The target is PqqD, a small bacterial peptide chaperone in pyrroloquinoline quinone biosynthesis. The site spans two helical stretches and neighboring strands and loops, mixing acidic side chains with nonpolar patches.

Target sequence: MTTPHATPQAIPRLRRGVRCAYDRTRDTDVVLFPEGVLLLNPTASAVLDACDGATSIAAITHTLATEFHGVQATDILDLLTRLAARRVVDLD

The starting binder is an antibody Fv: VH: EVQLVQSGAEVKKPGSSVKVSCKASGGTFRDFAISWVRQAPGQGLEWMGGIIPSSGTTNYAQKFQGRVTITADESTSTAYMELSSLRSEDTAVYYCARRNPKDPFRFDSWGQGTLVTVSS VL: NFMLTQPHSVSESPGKTVTISCTRSSGRIGPFLLYWYQQRPGSAPTTVIYRGRKRPSGVPDRFSGSIDSSSNSASLTISGLKTEDEADYYCQSFDAVKALFVFGGGTKLTVL

The two are predicted to dock like this:
Amino acid sequence: MTTPHATPQAIPRLRRGVRCAYDRTRDTDVVLFPEGVLLLNPTASAVLDACDGATSIAAITHTLATEFHGVQATDILDLLTRLAARRVVDLD
Amino acid sequence: EVQLVQSGAEVKKPGSSVKVSCKASGGTFRDFAISWVRQAPGQGLEWMGGIIPSSGTTNYAQKFQGRVTITADESTSTAYMELSSLRSEDTAVYYCARRNPKDPFRFDSWGQGTLVTVSS
Amino acid sequence: NFMLTQPHSVSESPGKTVTISCTRSSGRIGPFLLYWYQQRPGSAPTTVIYRGRKRPSGVPDRFSGSIDSSSNSASLTISGLKTEDEADYYCQSFDAVKALFVFGGGTKLTVL
Repeated sequence: MTTPHATPQAIPRLRRGVRCAYDRTRDTDVVLFPEGVLLLNPTASAVLDACDGATSIAAITHTLATEFHGVQATDILDLLTRLAARRVVDLD
Repeated sequence: EVQLVQSGAEVKKPGSSVKVSCKASGGTFRDFAISWVRQAPGQGLEWMGGIIPSSGTTNYAQKFQGRVTITADESTSTAYMELSSLRSEDTAVYYCARRNPKDPFRFDSWGQGTLVTVSS
Repeated sequence: NFMLTQPHSVSESPGKTVTISCTRSSGRIGPFLLYWYQQRPGSAPTTVIYRGRKRPSGVPDRFSGSIDSSSNSASLTISGLKTEDEADYYCQSFDAVKALFVFGGGTKLTVL
């Protein structure tokens, strides 16, 4: 069994069956998927918003670095690797 | 509470330039990101560009590329937008807006607007 | 670049409900980065919905927002309409490919 690893060239897409919502109690965005719930900070929300199946991780990273103070490419790669392992995104 | 105060209205001739200032108070300016949005009379909102003051990183809408320059001065907590080669269709209210520090895609504070009129 | 298309105007009577649509022209509308602003004449815009569905403090709970990926659109819904809701409404999103902010064309809400 091989866990997907995010690379700058990969093109992420939100998997089928994943739903997005807002948790009023925690005041945070969430992703609902068959195996559970994932709480998102604003950076994670922006990354998932950009997972459209047409934009590479490199392009997403460049864009977010121009919009967020302190965003690192490794943080985004790590996030997307964890999301792929949890079957929230596909890295095709 | 963050407040953005802009410079006063301007009347300009075609072909000239205008520089609008936006002074921020409240919060920590280097953590801000400032955008400029204009609105021609009776028209909608149009994003022009923005700056992250701490890095000096700028982005401009393609329509304004080459005519707009956005700068920031951390020491005075002031952002500037300069638009050159003015035409009559540049007549508009120009707003500065702060991008929320926790959600930089939201414009959560707006200046009062600066009317720039371009006429001969 | 994508565009955000809104109806030019909508009208409805006090006490009724109105929905203002915001449709993305190309590429998939994302689940979170959708914002709604209210602008009264002579005033700067103010946020009424952020991140597709959240209300800032002070915005009445009769304002709600949603994003529907199947129609590639977002909606602002205002229930229990009041005459004070008469304003221009703009949706806004972000183009991750171009690093650009995109506003919809705006919708004039008339409360009759």

Binder residues are marked VH or VL, and unmarked residues are the target's. Numbering is sequential along each chain, not by an antibody scheme. Every structure and binding outcome here is a computer model's prediction, not a measurement.

## Variant 1: VH 99

The first swap puts lysine in place of VH Arg99, which lies against the target's Glu67, forming a salt bridge and a hydrogen bond to its backbone. Predicted binding is improved. Lysine keeps only the salt bridge, while VL Phe101 gains contact with Glu67. A slimmer cation may leave its neighbors more room. This becomes the running best.

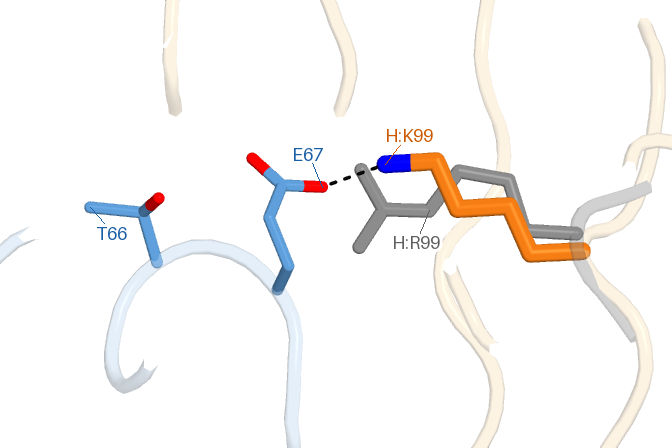
Lysine (orange) in place of VH Arg99 (gray), with the target's Thr66 and Glu67 (blue). These views use one predicted model apiece and draw its polar contacts as dashes; the text goes by what most predictions agree on, which may be fewer bonds.

## Variant 2: VL 53 and 55

Isoleucine goes in place of VL Arg53, which rests on Tyr22, and glycine in place of VL Arg55, which has no lasting target contact. Predicted binding is unchanged, so neither is kept. Isoleucine still meets Tyr22, suggesting that this contact needs no charge.

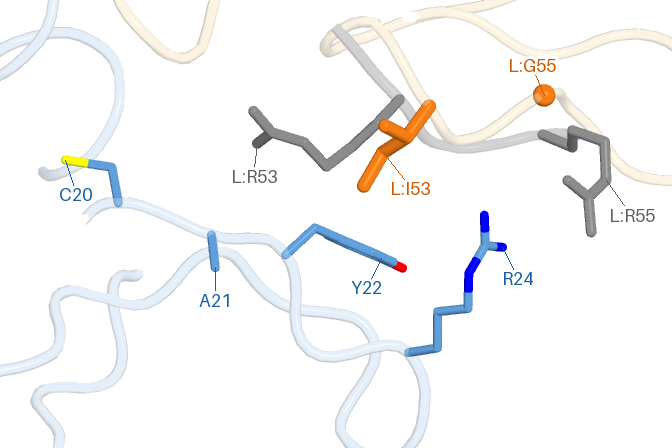
Isoleucine at VL 53 and glycine at VL 55, with the target's Cys20, Tyr22 and Arg24.

## Variant 3: VH 102

Glutamate in place of VH Lys102 reverses the charge of a residue that only grazes Pro42. The swap is predicted to be harmless, but is not adopted. Glutamate stays peripheral, which probably explains the tolerance, although VH Asn59 loses its hydrogen bond to Glu67.

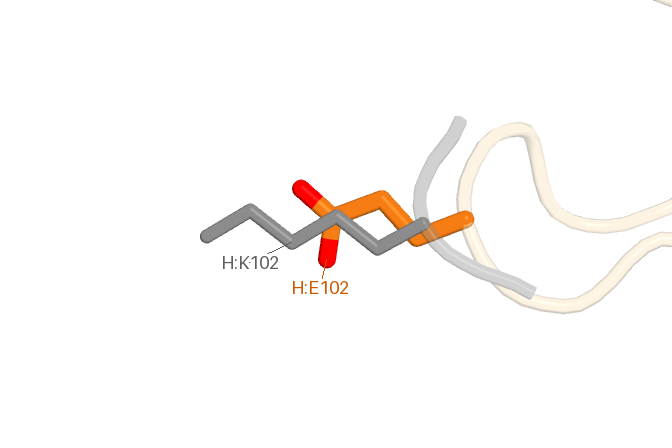
Glutamate in place of VH Lys102, with no target residue near enough to draw.

## Variant 4: VH 59

Next is glutamine in place of VH Asn59, which touches Thr66 and hydrogen-bonds to Glu67. Predicted binding is unchanged, and the running best stands. The longer amide gives up Thr66 but keeps the hydrogen bond, apparently doing much the same job.

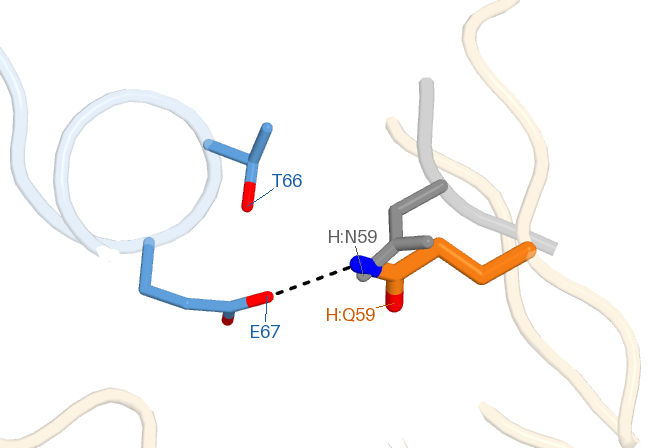
Glutamine in place of VH Asn59, beside Thr66 and Glu67.

## Variant 5: VH 54 and 102

This variant has leucine in place of VH Ser54 and serine in place of VH Lys102, which brush His69 and Pro42 respectively. By the model, it is about as likely to bind, and it is set aside. Leucine settles against His69, seemingly for little gain, while serine remains marginal.

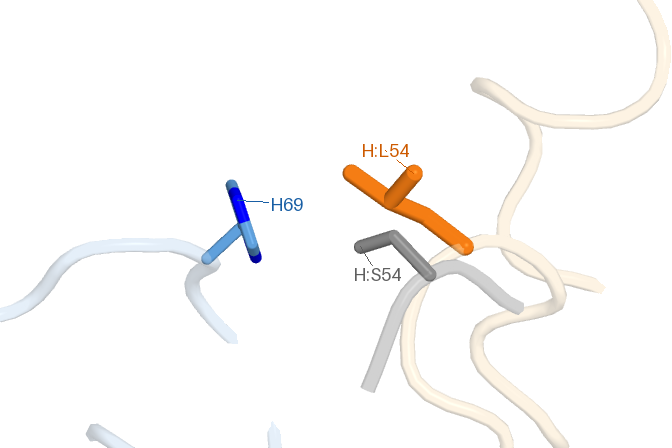
Leucine in place of VH Ser54, beside His69.

## Variant 6: VH 54

Isoleucine in place of VH Ser54, at the fringe of His69, is tried alone. Predicted binding is unchanged, so serine stays. Like leucine, isoleucine makes fuller contact with His69, but covering that residue appears to be worth little in this pose.

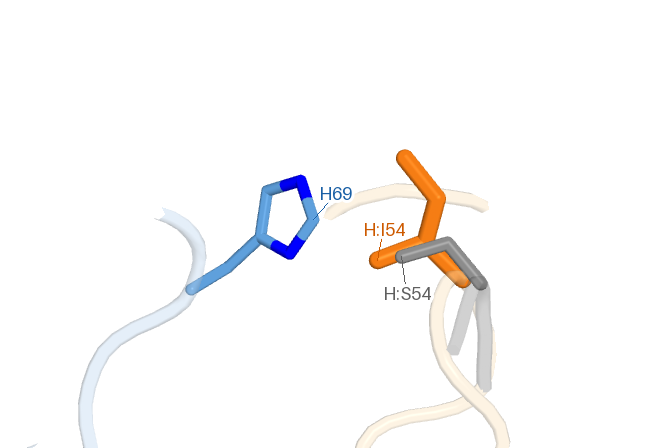
Isoleucine in place of VH Ser54, beside His69.

## Variant 7: VL 33 and 94

Valine goes in place of VL Leu33, which touches Ala46 and Asp49, and leucine in place of VL Phe94, which covers Thr63 and Glu67. The pair is predicted to weaken binding and is dropped. Valine preserves the old contacts, including a backbone hydrogen bond to Asp49, but the new leucine misses Glu67. Both smaller side chains may fill the interface less snugly.

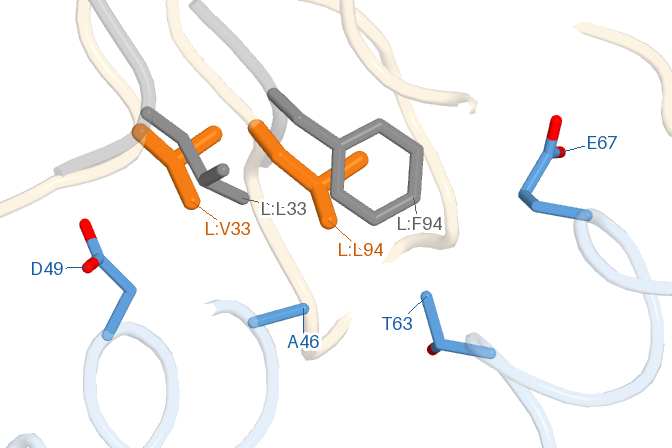
Valine at VL 33 and leucine at VL 94, with Ala46, Asp49, Thr63 and Glu67.

## Variant 8: VH 104 and 105

Tryptophan in place of VH Pro104 comes with isoleucine in place of VH Phe105. Both old residues touch Glu67 and Phe68, and the phenylalanine also reaches Ala46 and Leu64. The variant is predicted to destabilize the complex and is discarded. Tryptophan takes over this patch, isoleucine loses steady contact, and VL Arg51 loses its hydrogen bond to Ser45. Removing proline may also loosen the loop.

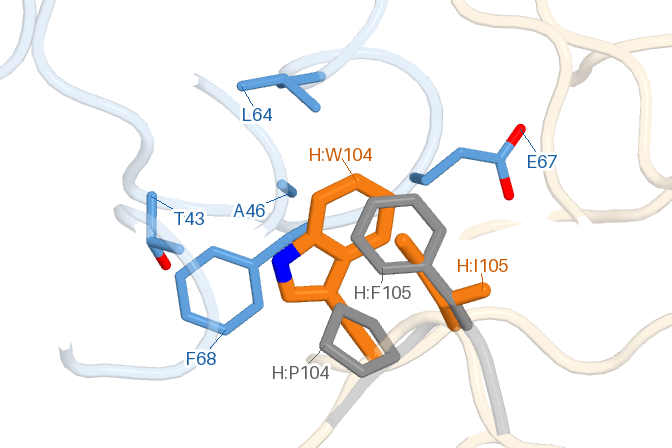
Tryptophan at VH 104 and isoleucine at VH 105, with Ala46, Leu64, Glu67 and Phe68.

## Variant 9: VH 54 and VL 32

Isoleucine in place of VH Ser54, near His69, is now paired with leucine in place of VL Phe32. That ring sits among Cys20, Asp29, Leu40, Ser45 and Leu48, with its backbone hydrogen-bonded to Asp49. Predicted binding is greatly improved, and both swaps enter the running best.

The binder shifts its pose. Leucine lies against Leu40 and Asn41, and isoleucine against His69. VH Ile52 gains Glu67 and Phe68 as VH Phe105 leaves them. Since the isoleucine swap alone made no difference, the leucine probably enables this rearrangement, perhaps with isoleucine's help.

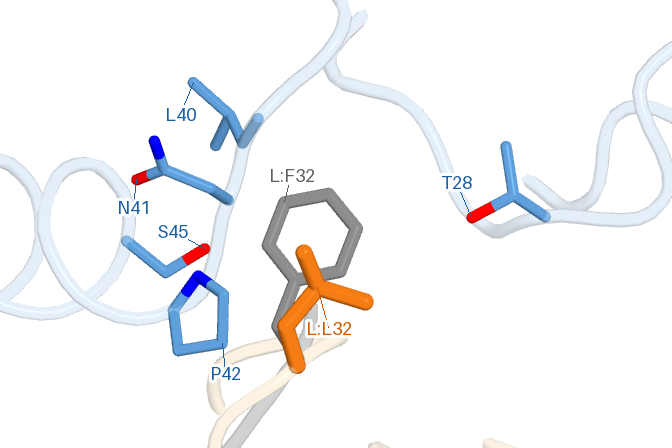
Leucine in place of VL Phe32, with the old binder overlaid on the new pose near Leu40, Asn41 and Pro42.

## Variant 10: VH 105 and VL 32

Leucine goes in place of VH Phe105, now on Pro42 and Ala46, and serine in place of VL Leu32, on Leu40 and Asn41. The pair is predicted to be very harmful and is rejected. The new leucine meets Phe68 instead, and serine hydrogen-bonds to Asp29. That polar bond probably cannot repay the nonpolar contact lost around Leu40 and Pro42.

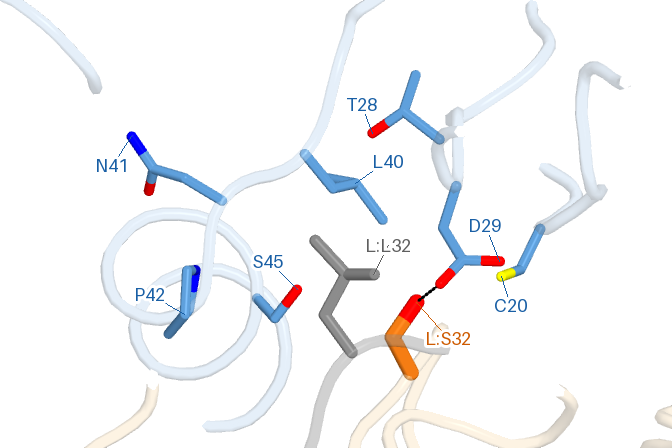
Serine in place of VL Leu32, with Asp29, Leu40 and Asn41.

## Variant 11: VH 52 and VL 32

Valine in place of VH Ile52 shortens a side chain spanning Glu67, Phe68 and His69. Phenylalanine returns in place of VL Leu32, beside Leu40 and Asn41. Predicted binding is sharply reduced, and the running best stands. The pose shifts, the ring regains its original contacts, valine merely skims Thr66, and VH Ile54 leaves His69. This supports the idea that VL 32 steers the pose, though valine may share the blame.

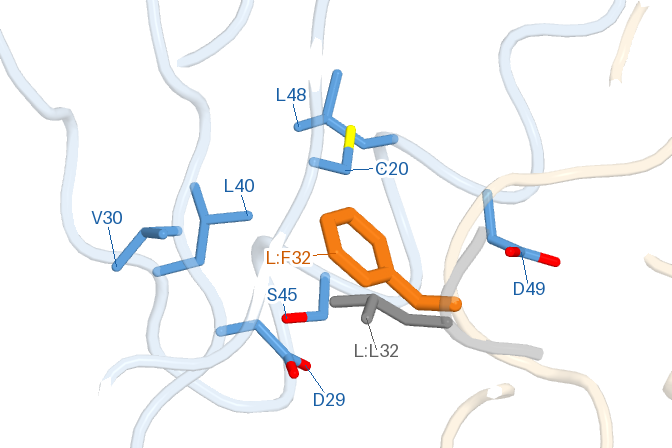
Phenylalanine in place of VL Leu32, with the old binder overlaid on the new pose near Cys20, Leu40 and Leu48.

## Variant 12: VH 52 and 59

Lysine goes in place of VH Ile52, on Glu67 through His69, and threonine in place of VH Asn59, which touches Thr66 and hydrogen-bonds to Glu67. By the model, this variant is far less likely to bind, so it is dropped. Lysine bonds to Thr66's backbone and threonine touches Thr66, but neither holds Glu67. Losing both the nonpolar cover and the amide's hydrogen bond is the likely cost.

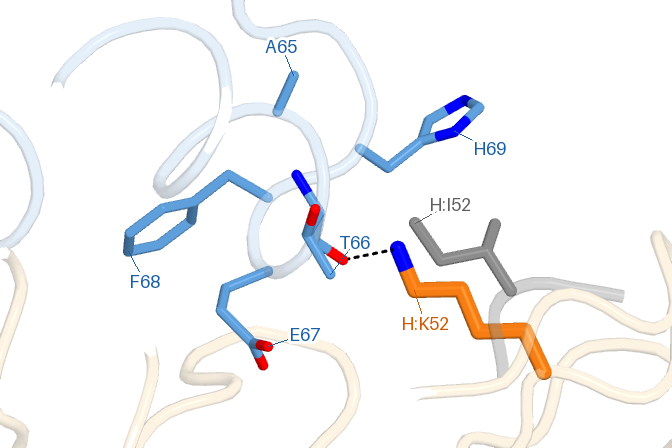
Lysine in place of VH Ile52, with Ala65 through His69.

## Variant 13: VL 35 and 94

Here aspartate is in place of VL Tyr35, which grazes Pro42, and tyrosine in place of VL Phe94, which covers Thr63 and Glu67. Together they are predicted to weaken binding greatly, and neither is kept. Aspartate finds no steady partner, and the new tyrosine loses Thr63. Added negative charge may suit this acidic site poorly, or the new hydroxyl may displace its ring.

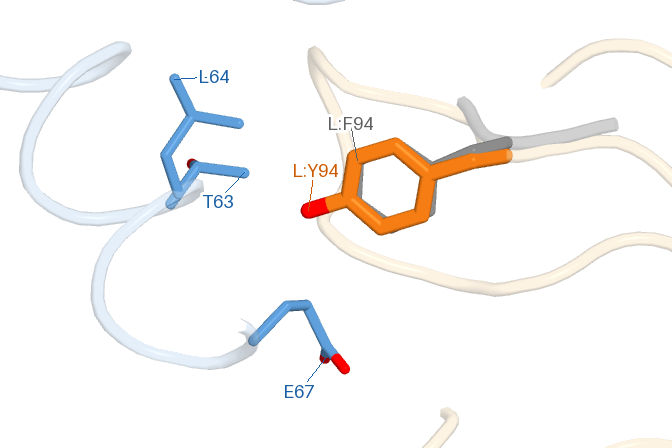
Tyrosine in place of VL Phe94, with Thr63, Leu64 and Glu67.

## Variant 14: VH 105 and VL 99

Glycine goes in place of both VH Phe105, on Pro42 and Ala46, and VL Ala99, on Thr63. Predicted binding is reduced, leaving the running best as it is. Both glycines make only glancing contact. Removing side chains probably sacrifices packing and makes the loops more flexible.

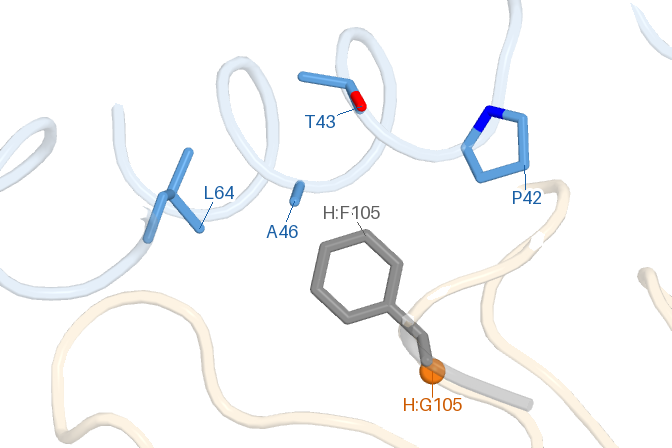
Glycine in place of VH Phe105, with Pro42, Ala46 and Leu64.

## Variant 15: VH 53 and VL 30

Valine in place of VH Pro53, which has no stable target contact, accompanies arginine in place of VL Gly30, which just reaches Asp49. The pair is predicted to strengthen binding and joins the running best. Arginine lies along Leu48 and Asp49 and forms a salt bridge with the latter, while valine stays off the target. Charge pairing is the plausible reason, though neither swap is tested alone.

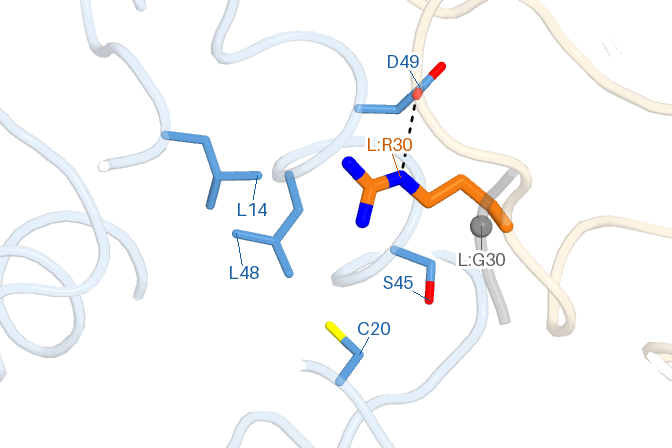
Arginine in place of VL Gly30, with Leu48 and Asp49.

## Variant 16: VH 33 and VL 96

Tyrosine goes in place of VH Ala33, which brushes Glu67, and methionine in place of VL Ala96, which rests on Ala46. They are predicted to destabilize the complex severely and are discarded. Tyrosine meets Glu67 and Phe68 and bonds to His69's backbone, while methionine spans Ala46, Ala50, Thr63 and Leu64. However, VH Ile52 loses Glu67 and Phe68, and VH Phe105 loses Leu64. The added bulk seems to crowd out better-fitting neighbors.

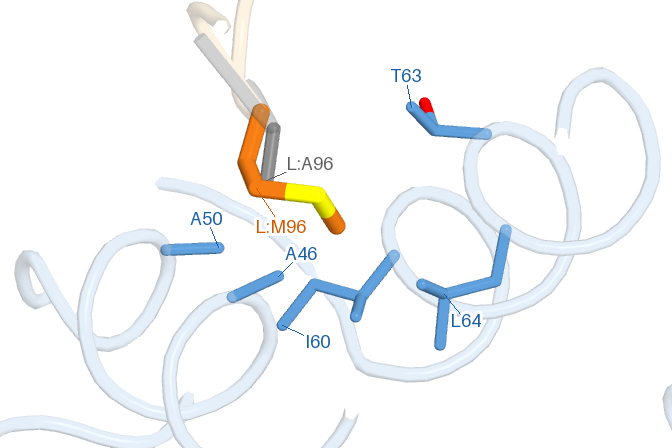
Methionine in place of VL Ala96, with Ala46, Ala50, Thr63 and Leu64.

## Variant 17: VL 30 and 31

This variant puts threonine in place of VL Arg30, the partner of Leu48 and Asp49, and histidine in place of VL Pro31, which touches Asp29. It is predicted to be harmful and is not kept. Histidine reaches Tyr22 and hydrogen-bonds to Asp29, but threonine cannot replace the Asp49 salt bridge, and VL Arg53 loses its bridge to Asp29. The lost charge pairs probably outweigh the new bonds.

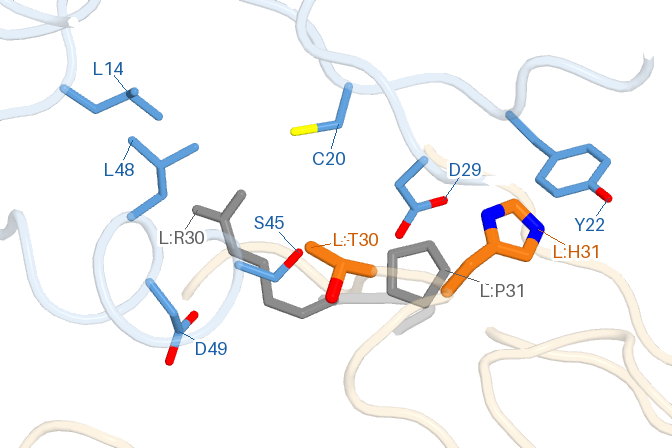
Threonine at VL 30 and histidine at VL 31, with Tyr22, Asp29 and Asp49.

## Variant 18: VL 31 and 53

Lysine goes in place of VL Pro31, on Asp29, and histidine in place of VL Arg53, which touches Tyr22 and pairs with Asp29. Predicted binding is greatly reduced, so both are rejected. Lysine takes over the salt bridge, while histidine keeps Tyr22 and hydrogen-bonds to Asp29. These local contacts do not explain so large a drop. Lost proline rigidity, or the VH contacts lost at Thr66 and Leu64, may contribute.

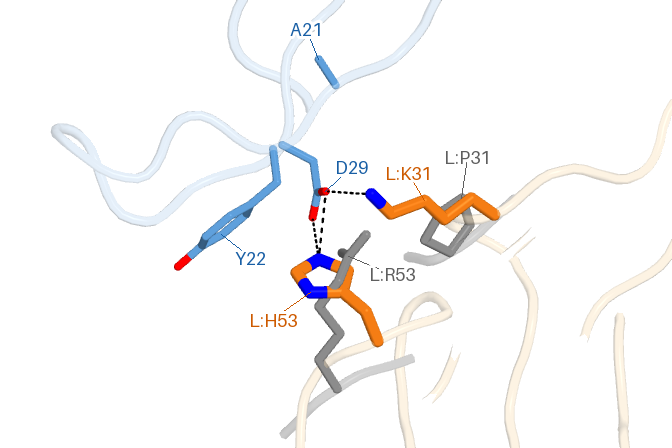
Lysine at VL 31 and histidine at VL 53, with Ala21, Tyr22 and Asp29.

## The resulting design

Variant 15 is the overall best, and by the model it is far more likely to bind than the start. It carries VH Val53, VH Ile54, VH Lys99, VL Arg30 and VL Leu32.

Final sequence: VH: EVQLVQSGAEVKKPGSSVKVSCKASGGTFRDFAISWVRQAPGQGLEWMGGIIVISGTTNYAQKFQGRVTITADESTSTAYMELSSLRSEDTAVYYCARKNPKDPFRFDSWGQGTLVTVSS VL: NFMLTQPHSVSESPGKTVTISCTRSSGRIRPLLLYWYQQRPGSAPTTVIYRGRKRPSGVPDRFSGSIDSSSNSASLTISGLKTEDEADYYCQSFDAVKALFVFGGGTKLTVL

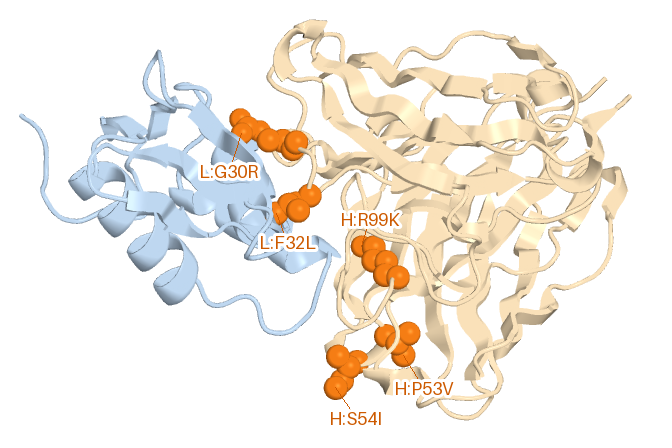
The final complex, with the target pale blue, the binder pale orange and the changed side chains as orange spheres.

## What PqqD wants from a binder

The predictions favor positive side chains facing the target's acids: VH Lys99 at Glu67, VL Arg24 and VL Arg30 at Asp49, VL Arg53 at Asp29, and VL Lys54 at Asp27. Context matters, since VL Arg53 appears replaceable in the earlier pose, where it lacks that bridge.

They also favor nonpolar side chains of fitting size: VL Leu32 by Leu40 and Asn41, VH Ile52 and VH Ile54 along Thr66 through His69, VH Phe105 on Pro42 and Leu64, and VL Phe94 on Thr63 and Glu67.

The unfavorable swaps all come in pairs, so individual blame is uncertain. Still, the predictions argue against shrinking those phenylalanines, making the nonpolar positions polar, restoring the ring at VL 32, replacing VL Pro31, putting an acid at VL 35, or adding bulk at VH 33 and VL 96. They favor new contacts that leave the main charge pairs and close packing intact.